Client: The target is a ribbon-helix-helix domain-containing protein from Alphaproteobacteria, possibly just one domain: MNVKRSLSLAGHRTSLALEPEFWTAAESLAGQRGQSLAAFVLDIDRTRGARNLASAVRVAVLADLTAPQRAVSSS

The starting design is an 85-residue minibinder: SPEDEELEILIKGAFFLIKIFGKKGTRAAINAISEVGEEYGIPEKAVKEILKKVLRFDPDASDEEIQRFAKEVMEKVKEIAKKSQ

Where is the site?

Consultant: It is mostly helical. Target Phe22, Val59, Leu62 and Leu65 form a hydrophobic patch, bordered by Glu19, Glu21, Arg51, Asn52, Ser55 and Arg58. Binder helices 1 and 2 cover it. Every structure and outcome here is a computed prediction, not an assay result. Each trial mutates the reference, meaning the best binder so far.

Client: In helix 1, Gly13 grazes target Leu62, Leu65 and Thr66, while Phe21 rests on target Glu21 and Thr24. What would you expect from G13A with F21M?

Consultant: Expect much weaker binding. No reliable pose emerges. The added methyl may crowd the target helix, but neither mutation is isolated.

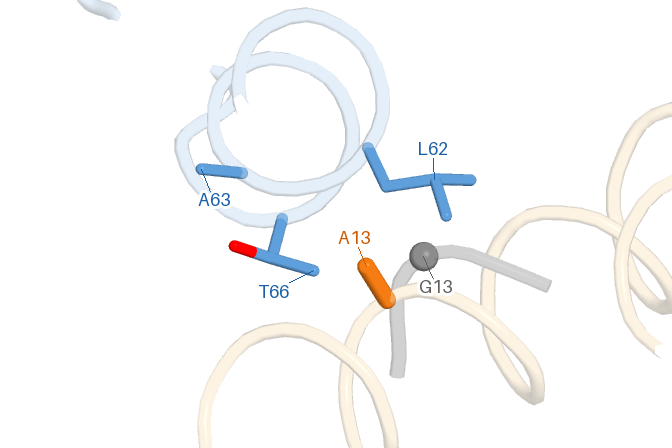
G13A near target Leu62, Ala63 and Thr66, with the old side chain gray, the new orange and target residues blue. In every panel, a dashed line is a polar contact in that particular model; the text goes by what most predictions agree on, which may be fewer bonds.

Client: Glu39, in helix 2, hydrogen-bonds to target Ser55 and the Asn52 backbone. Tell me what E39M does to affinity.

Consultant: It lowers predicted affinity sharply. Methionine lies against target Arg51 and Ser55 but loses both hydrogen bonds, which probably anchor this edge.

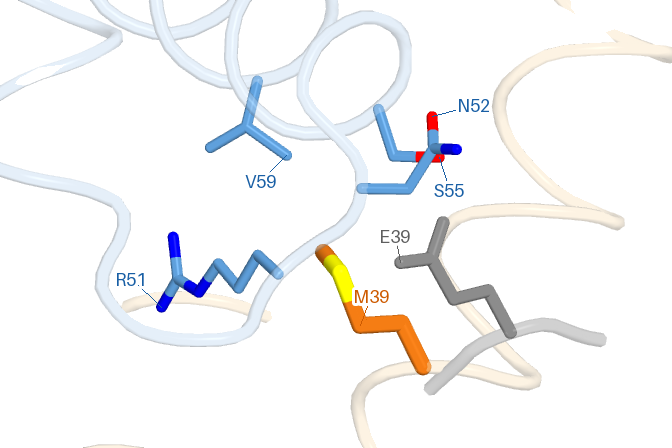
E39M near target Arg51, Asn52, Ser55 and Val59.

Client: F21Y adds a hydroxyl to the ring touching target Glu21 and Thr24. How does it stack up against the reference?

Consultant: Behind it, as modelled. Tyrosine keeps only Glu21, and contacts elsewhere with target Arg58, Val59 and Thr66 drop away, suggesting the binder shifts.

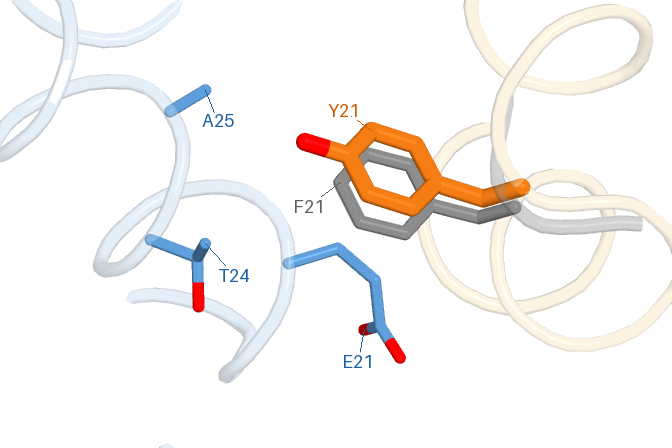
F21Y near target Glu21, Thr24 and Ala25.

Client: Val36, in helix 2, touches target Ser55 and Arg58; Phe69, in helix 4, has no steady contact. Claim: V36I with F69L binds about as well as the reference. True or false?

Consultant: False; it is predicted to bind better and becomes the reference. Ile36 keeps the same partners, binder Tyr40 gains a hydrogen bond to target Arg51, and binder Leu10 meets target Leu62. Isoleucine may fill space better, or Leu69 may adjust the fold.

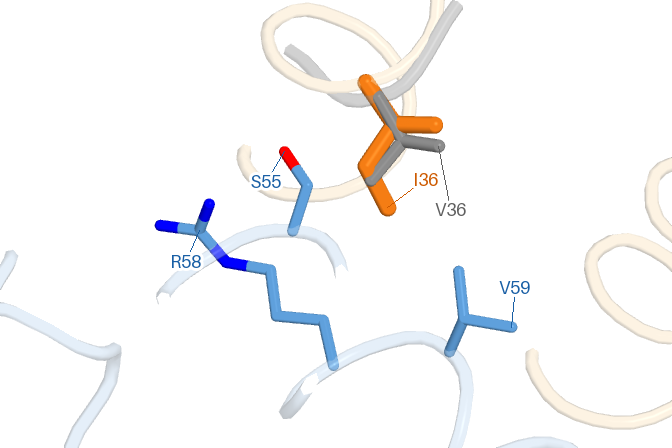
V36I near target Ser55, Arg58 and Val59.

Client: Glu6, in helix 1, forms a salt bridge with target Arg51, and Ala32, in helix 2, sits on target Phe22. Is E6T with A32V predicted to be an improvement?

Consultant: No, a step backward. Thr6 makes no lasting contact, while Val32 reaches target Arg58 as well as Phe22. The lost charge pair or the added bulk could be responsible.

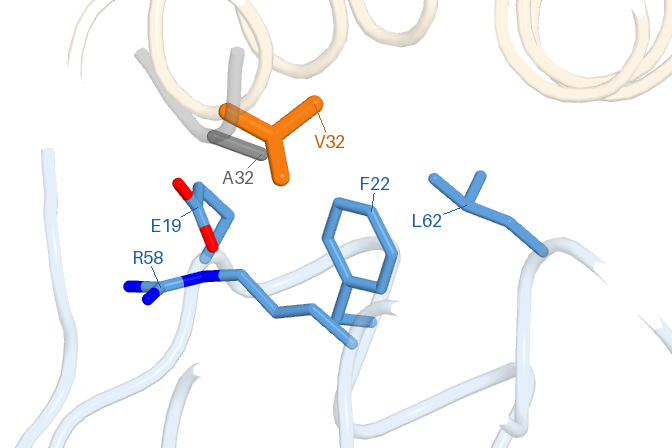
A32V near target Glu19, Phe22, Arg58 and Leu62.

Client: Binder Phe21 still touches target Glu21 and Thr24. What would you expect from F21Y on this newer reference?

Consultant: Expect roughly unchanged binding. Tyrosine now keeps both contacts, so its effect seems to depend on the surrounding sequence. Phenylalanine stays.

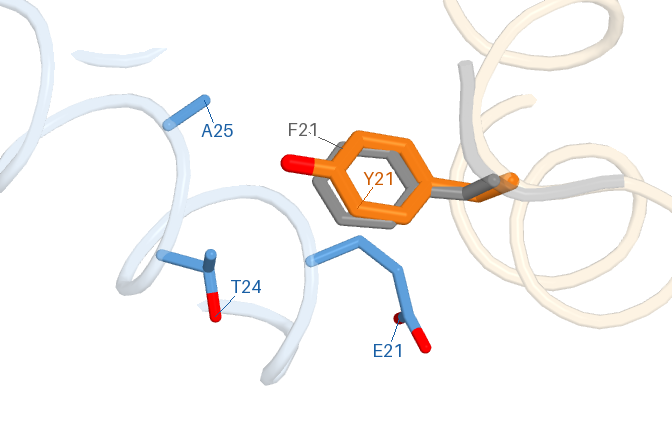
F21Y beside target Glu21, Thr24 and Ala25.

Client: Gly25, in helix 2, only brushes target Glu21. Tell me what G25A does to affinity.

Consultant: It raises predicted affinity and is carried forward. The alanine settles against Glu21, and binder Phe21 gains target Ala25. The methyl probably fills a small gap, and alanine also favors a helix more than glycine does.

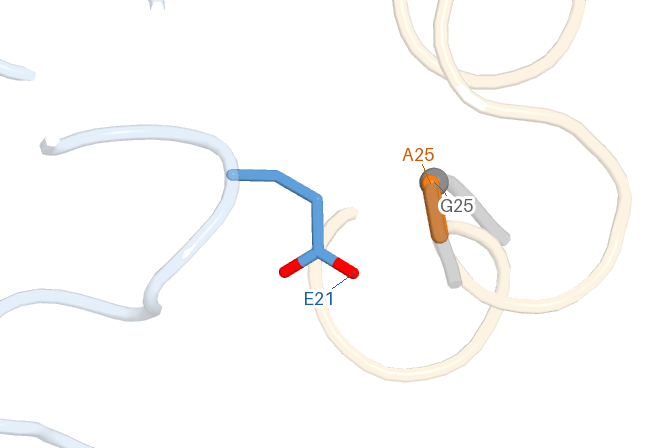
G25A beside target Glu21.

Client: Leu17, in helix 1, contacts target Phe22 and Leu65; binder Phe21 covers target Glu21, Thr24 and Ala25. How does L17F with F21Y stack up?

Consultant: Roughly level in the prediction, so neither is kept. Phe17 adds target Glu21, Ala25 and Leu62, but Tyr21 loses Glu21 and binder Glu6 loses its salt bridge. Gains and losses may cancel.

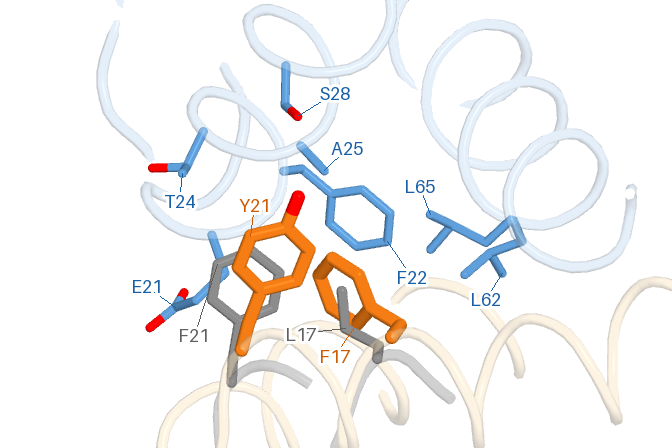
L17F and F21Y near target Glu21, Phe22, Thr24, Ala25, Leu62 and Leu65.

Client: Claim: F21Y alone, changing that ring over target Glu21, Thr24 and Ala25, matches the current reference. True or false?

Consultant: True, computed binding is about equal. Tyrosine holds Thr24 and Ala25 but leaves Glu21. The hydroxyl apparently offers nothing, and the reference stands.

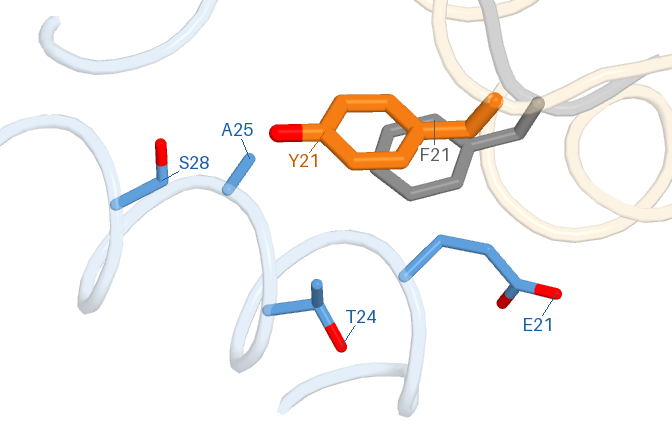
F21Y near target Glu21, Thr24, Ala25 and Ser28.

Client: Leu10, in helix 1, now skims target Leu62, and binder Ile36 lies against target Ser55, Arg58 and Val59. Is L10F with I36K a predicted improvement?

Consultant: No, a large step backward. Phe10 reaches target Val59 and Leu62, but Lys36 gives up isoleucine's contacts and approaches target Arg51. Repulsion between positive charges is plausible, though this trial cannot separate the mutations.

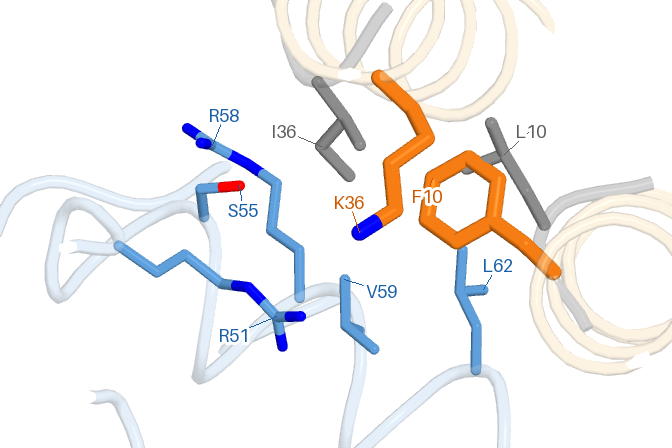
I36K and L10F near target Arg51, Ser55, Arg58, Val59 and Leu62.

Client: In helix 1, Lys12 touches target Thr66, and Phe16 touches target Leu65 and Thr66. What would you expect from K12Q with F16L?

Consultant: Expect little change, so the reference stays. Both replacements keep those partners, suggesting that neither the charge nor the ring is essential.

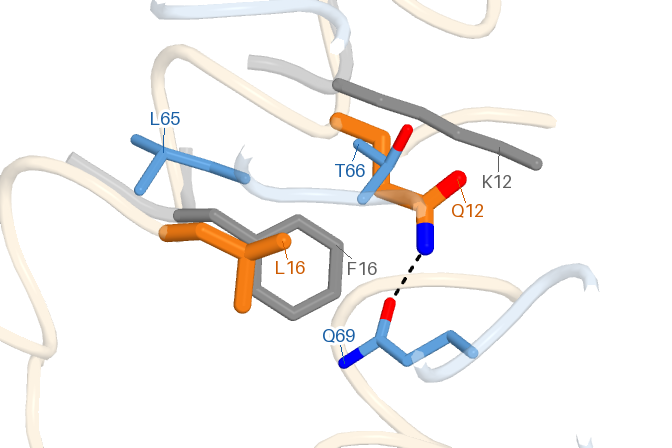
K12Q and F16L near target Leu65, Thr66 and Gln69.

Client: Binder Leu17 rests on target Phe22 and Leu65, while Glu35, in helix 2, pairs with target Arg58. Tell me what L17W with E35M does to affinity.

Consultant: Modelled affinity falls steeply. Trp17 spreads farther, even reaching target Val61, but binder Phe21 leaves its usual partners and Met35 cannot form the salt bridge. Crowding, the lost bridge or both may explain it.

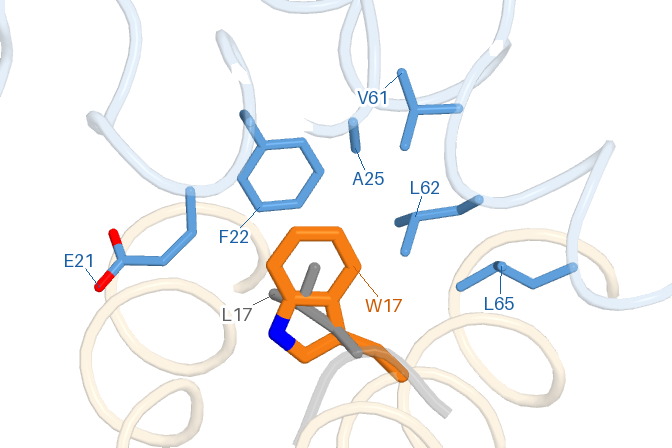
L17W near target Glu21, Phe22, Ala25, Val61, Leu62 and Leu65.

Client: L17H with E39K replaces that same leucine and the glutamate bonded to target Asn52 and Ser55. How does it compare with the reference?

Consultant: Far behind in predicted binding, with no dependable pose. Histidine may be too polar for the patch, and lysine would bring positive charge near target Arg51. Either could matter.

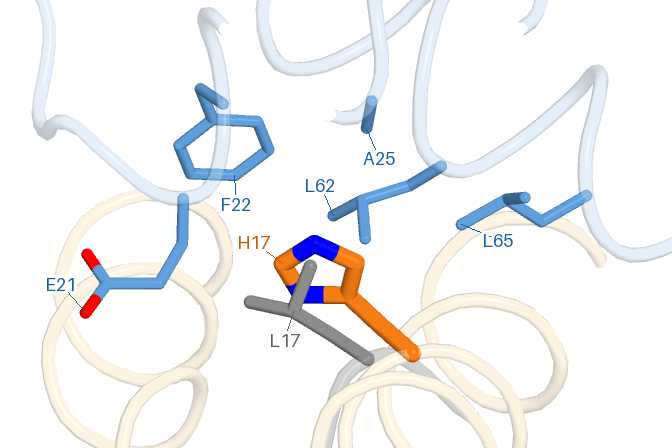
L17H near target Glu21, Phe22, Ala25, Leu62 and Leu65.

Client: Claim: L17F alone, where leucine meets target Phe22 and Leu65, leaves binding about equal. True or false?

Consultant: True, as computed, and it is not kept. The ring adds target Glu21 and Leu62, yet more contact brings no clear benefit. Leucine perhaps covers the patch well enough.

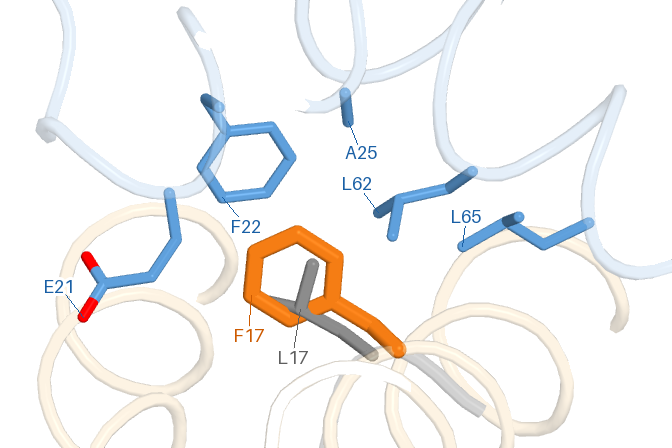
L17F near target Glu21, Phe22, Ala25, Leu62 and Leu65.

Client: Asp63, in helix 4, has no stable contact with the target. Is D63N predicted to improve on the reference?

Consultant: No, roughly equal, so aspartate stays. Asparagine makes no steady contact either, which probably explains why the charge matters little.

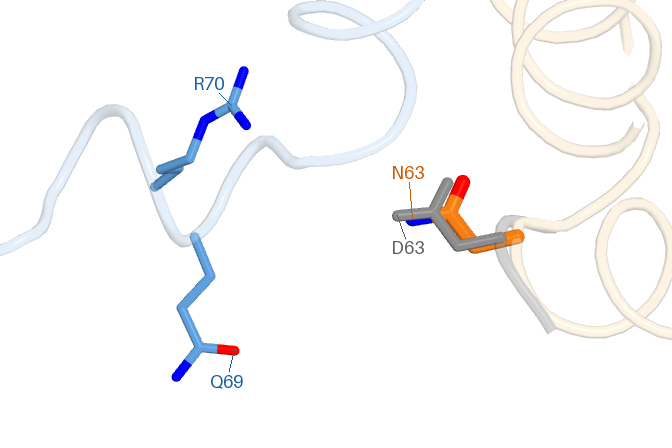
D63N shown with target Gln69 and Arg70.

Client: Leu10 and Ala14, in helix 1, both lightly touch target Leu62. What would you expect from L10Y with A14P?

Consultant: Expect far weaker binding, without a trustworthy pose. Proline likely disrupts the helix, since it cannot donate a backbone hydrogen bond, although tyrosine's bulk may contribute.

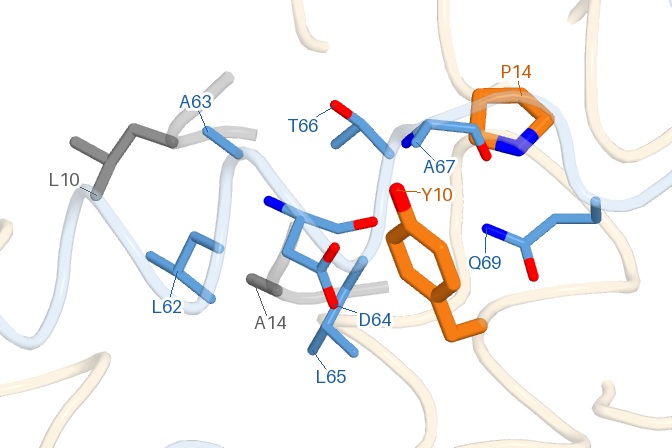
L10Y and A14P laid onto the earlier design's pose, near target Leu62, Ala63, Leu65 and Thr66.

Client: Binder Gly13 grazes target Leu62, Leu65 and Thr66, and binder Phe21 covers target Glu21, Thr24 and Ala25. Tell me what G13S with F21K does to affinity.

Consultant: It greatly lowers predicted affinity, and no convincing complex forms. Position 13 may lack room for a side chain, but both trials enlarging it also change Phe21.

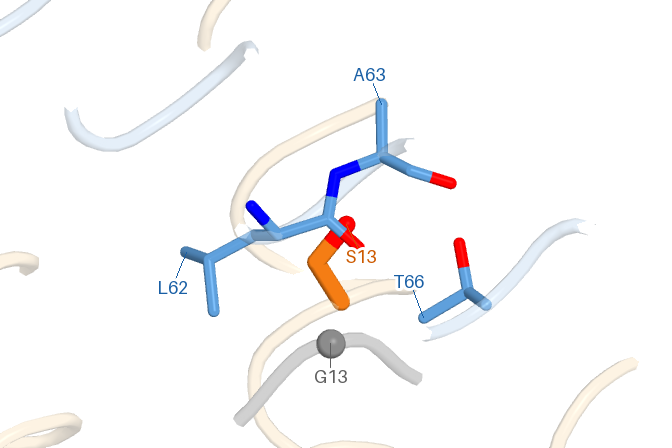
G13S near target Leu62, Ala63 and Thr66.

Client: L17I with F21K replaces that same ring and the leucine on target Phe22 and Leu65. How does it stack up?

Consultant: Far behind, by prediction. Ile17 keeps both partners and adds target Leu62, whereas Lys21 hardly engages, despite the opposite charge on target Glu21. Losing the ring is the likelier cause, though it is not isolated.

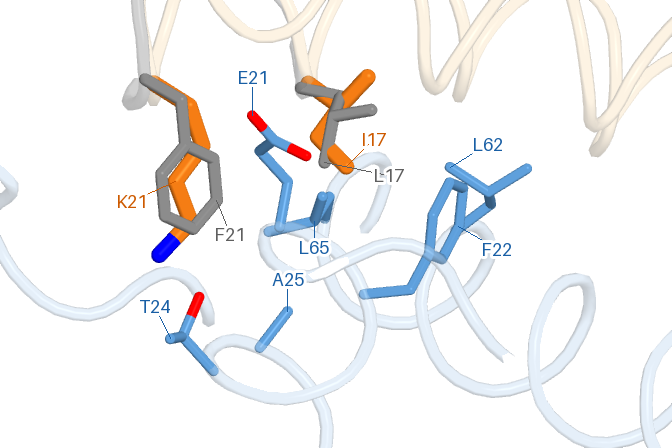
L17I and F21K near target Glu21, Phe22, Thr24, Ala25, Leu62 and Leu65.

Client: Which design is best overall?

Consultant: The one carrying G25A, V36I and F69L, which has a confidently modelled interface and is predicted to bind better than the start: SPEDEELEILIKGAFFLIKIFGKKATRAAINAISEIGEEYGIPEKAVKEILKKVLRFDPDASDEEIQRLAKEVMEKVKEIAKKSQ

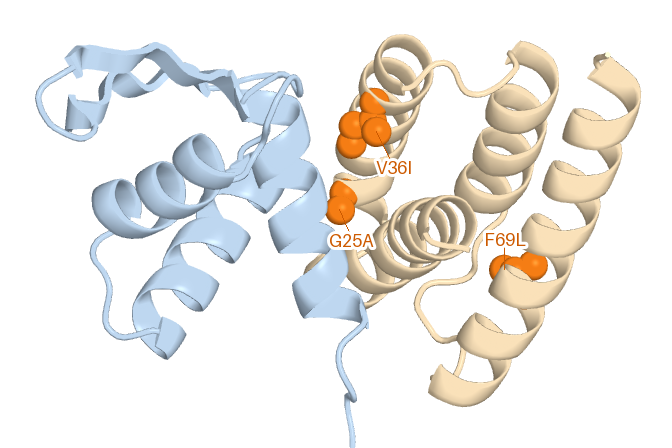
The final complex, with the target pale blue, the binder pale orange and side chains that differ from the start as orange spheres.

Client: What does this target want from a binder?

Consultant: The predictions favor a hydrophobic center with polar anchors. In helix 1, that means Ile9 against target Leu62 and Ala63, Ile20 against target Leu65, leucine or phenylalanine at 16 and 17, and an aromatic ring at 21, where tyrosine at best matches phenylalanine.

In helix 2, they favor alanine at 25 against target Glu21, and the best design has alanines at 28 and 32 over target Phe22. Isoleucine suits 36, though its gain comes paired with F69L. Around the edge, binder Glu6 and Tyr40 engage target Arg51, binder Asn31 meets target Glu19, binder Glu35 pairs with target Arg58, and binder Glu39 bonds to target Asn52 and Ser55.

They argue most directly against losing Glu39's hydrogen bonds. Paired mutations also suggest avoiding lysine at 21, 36 or 39, tryptophan or histidine at 17, anything larger than glycine at 13, proline within helix 1, and removal of the acids at 6 and 35.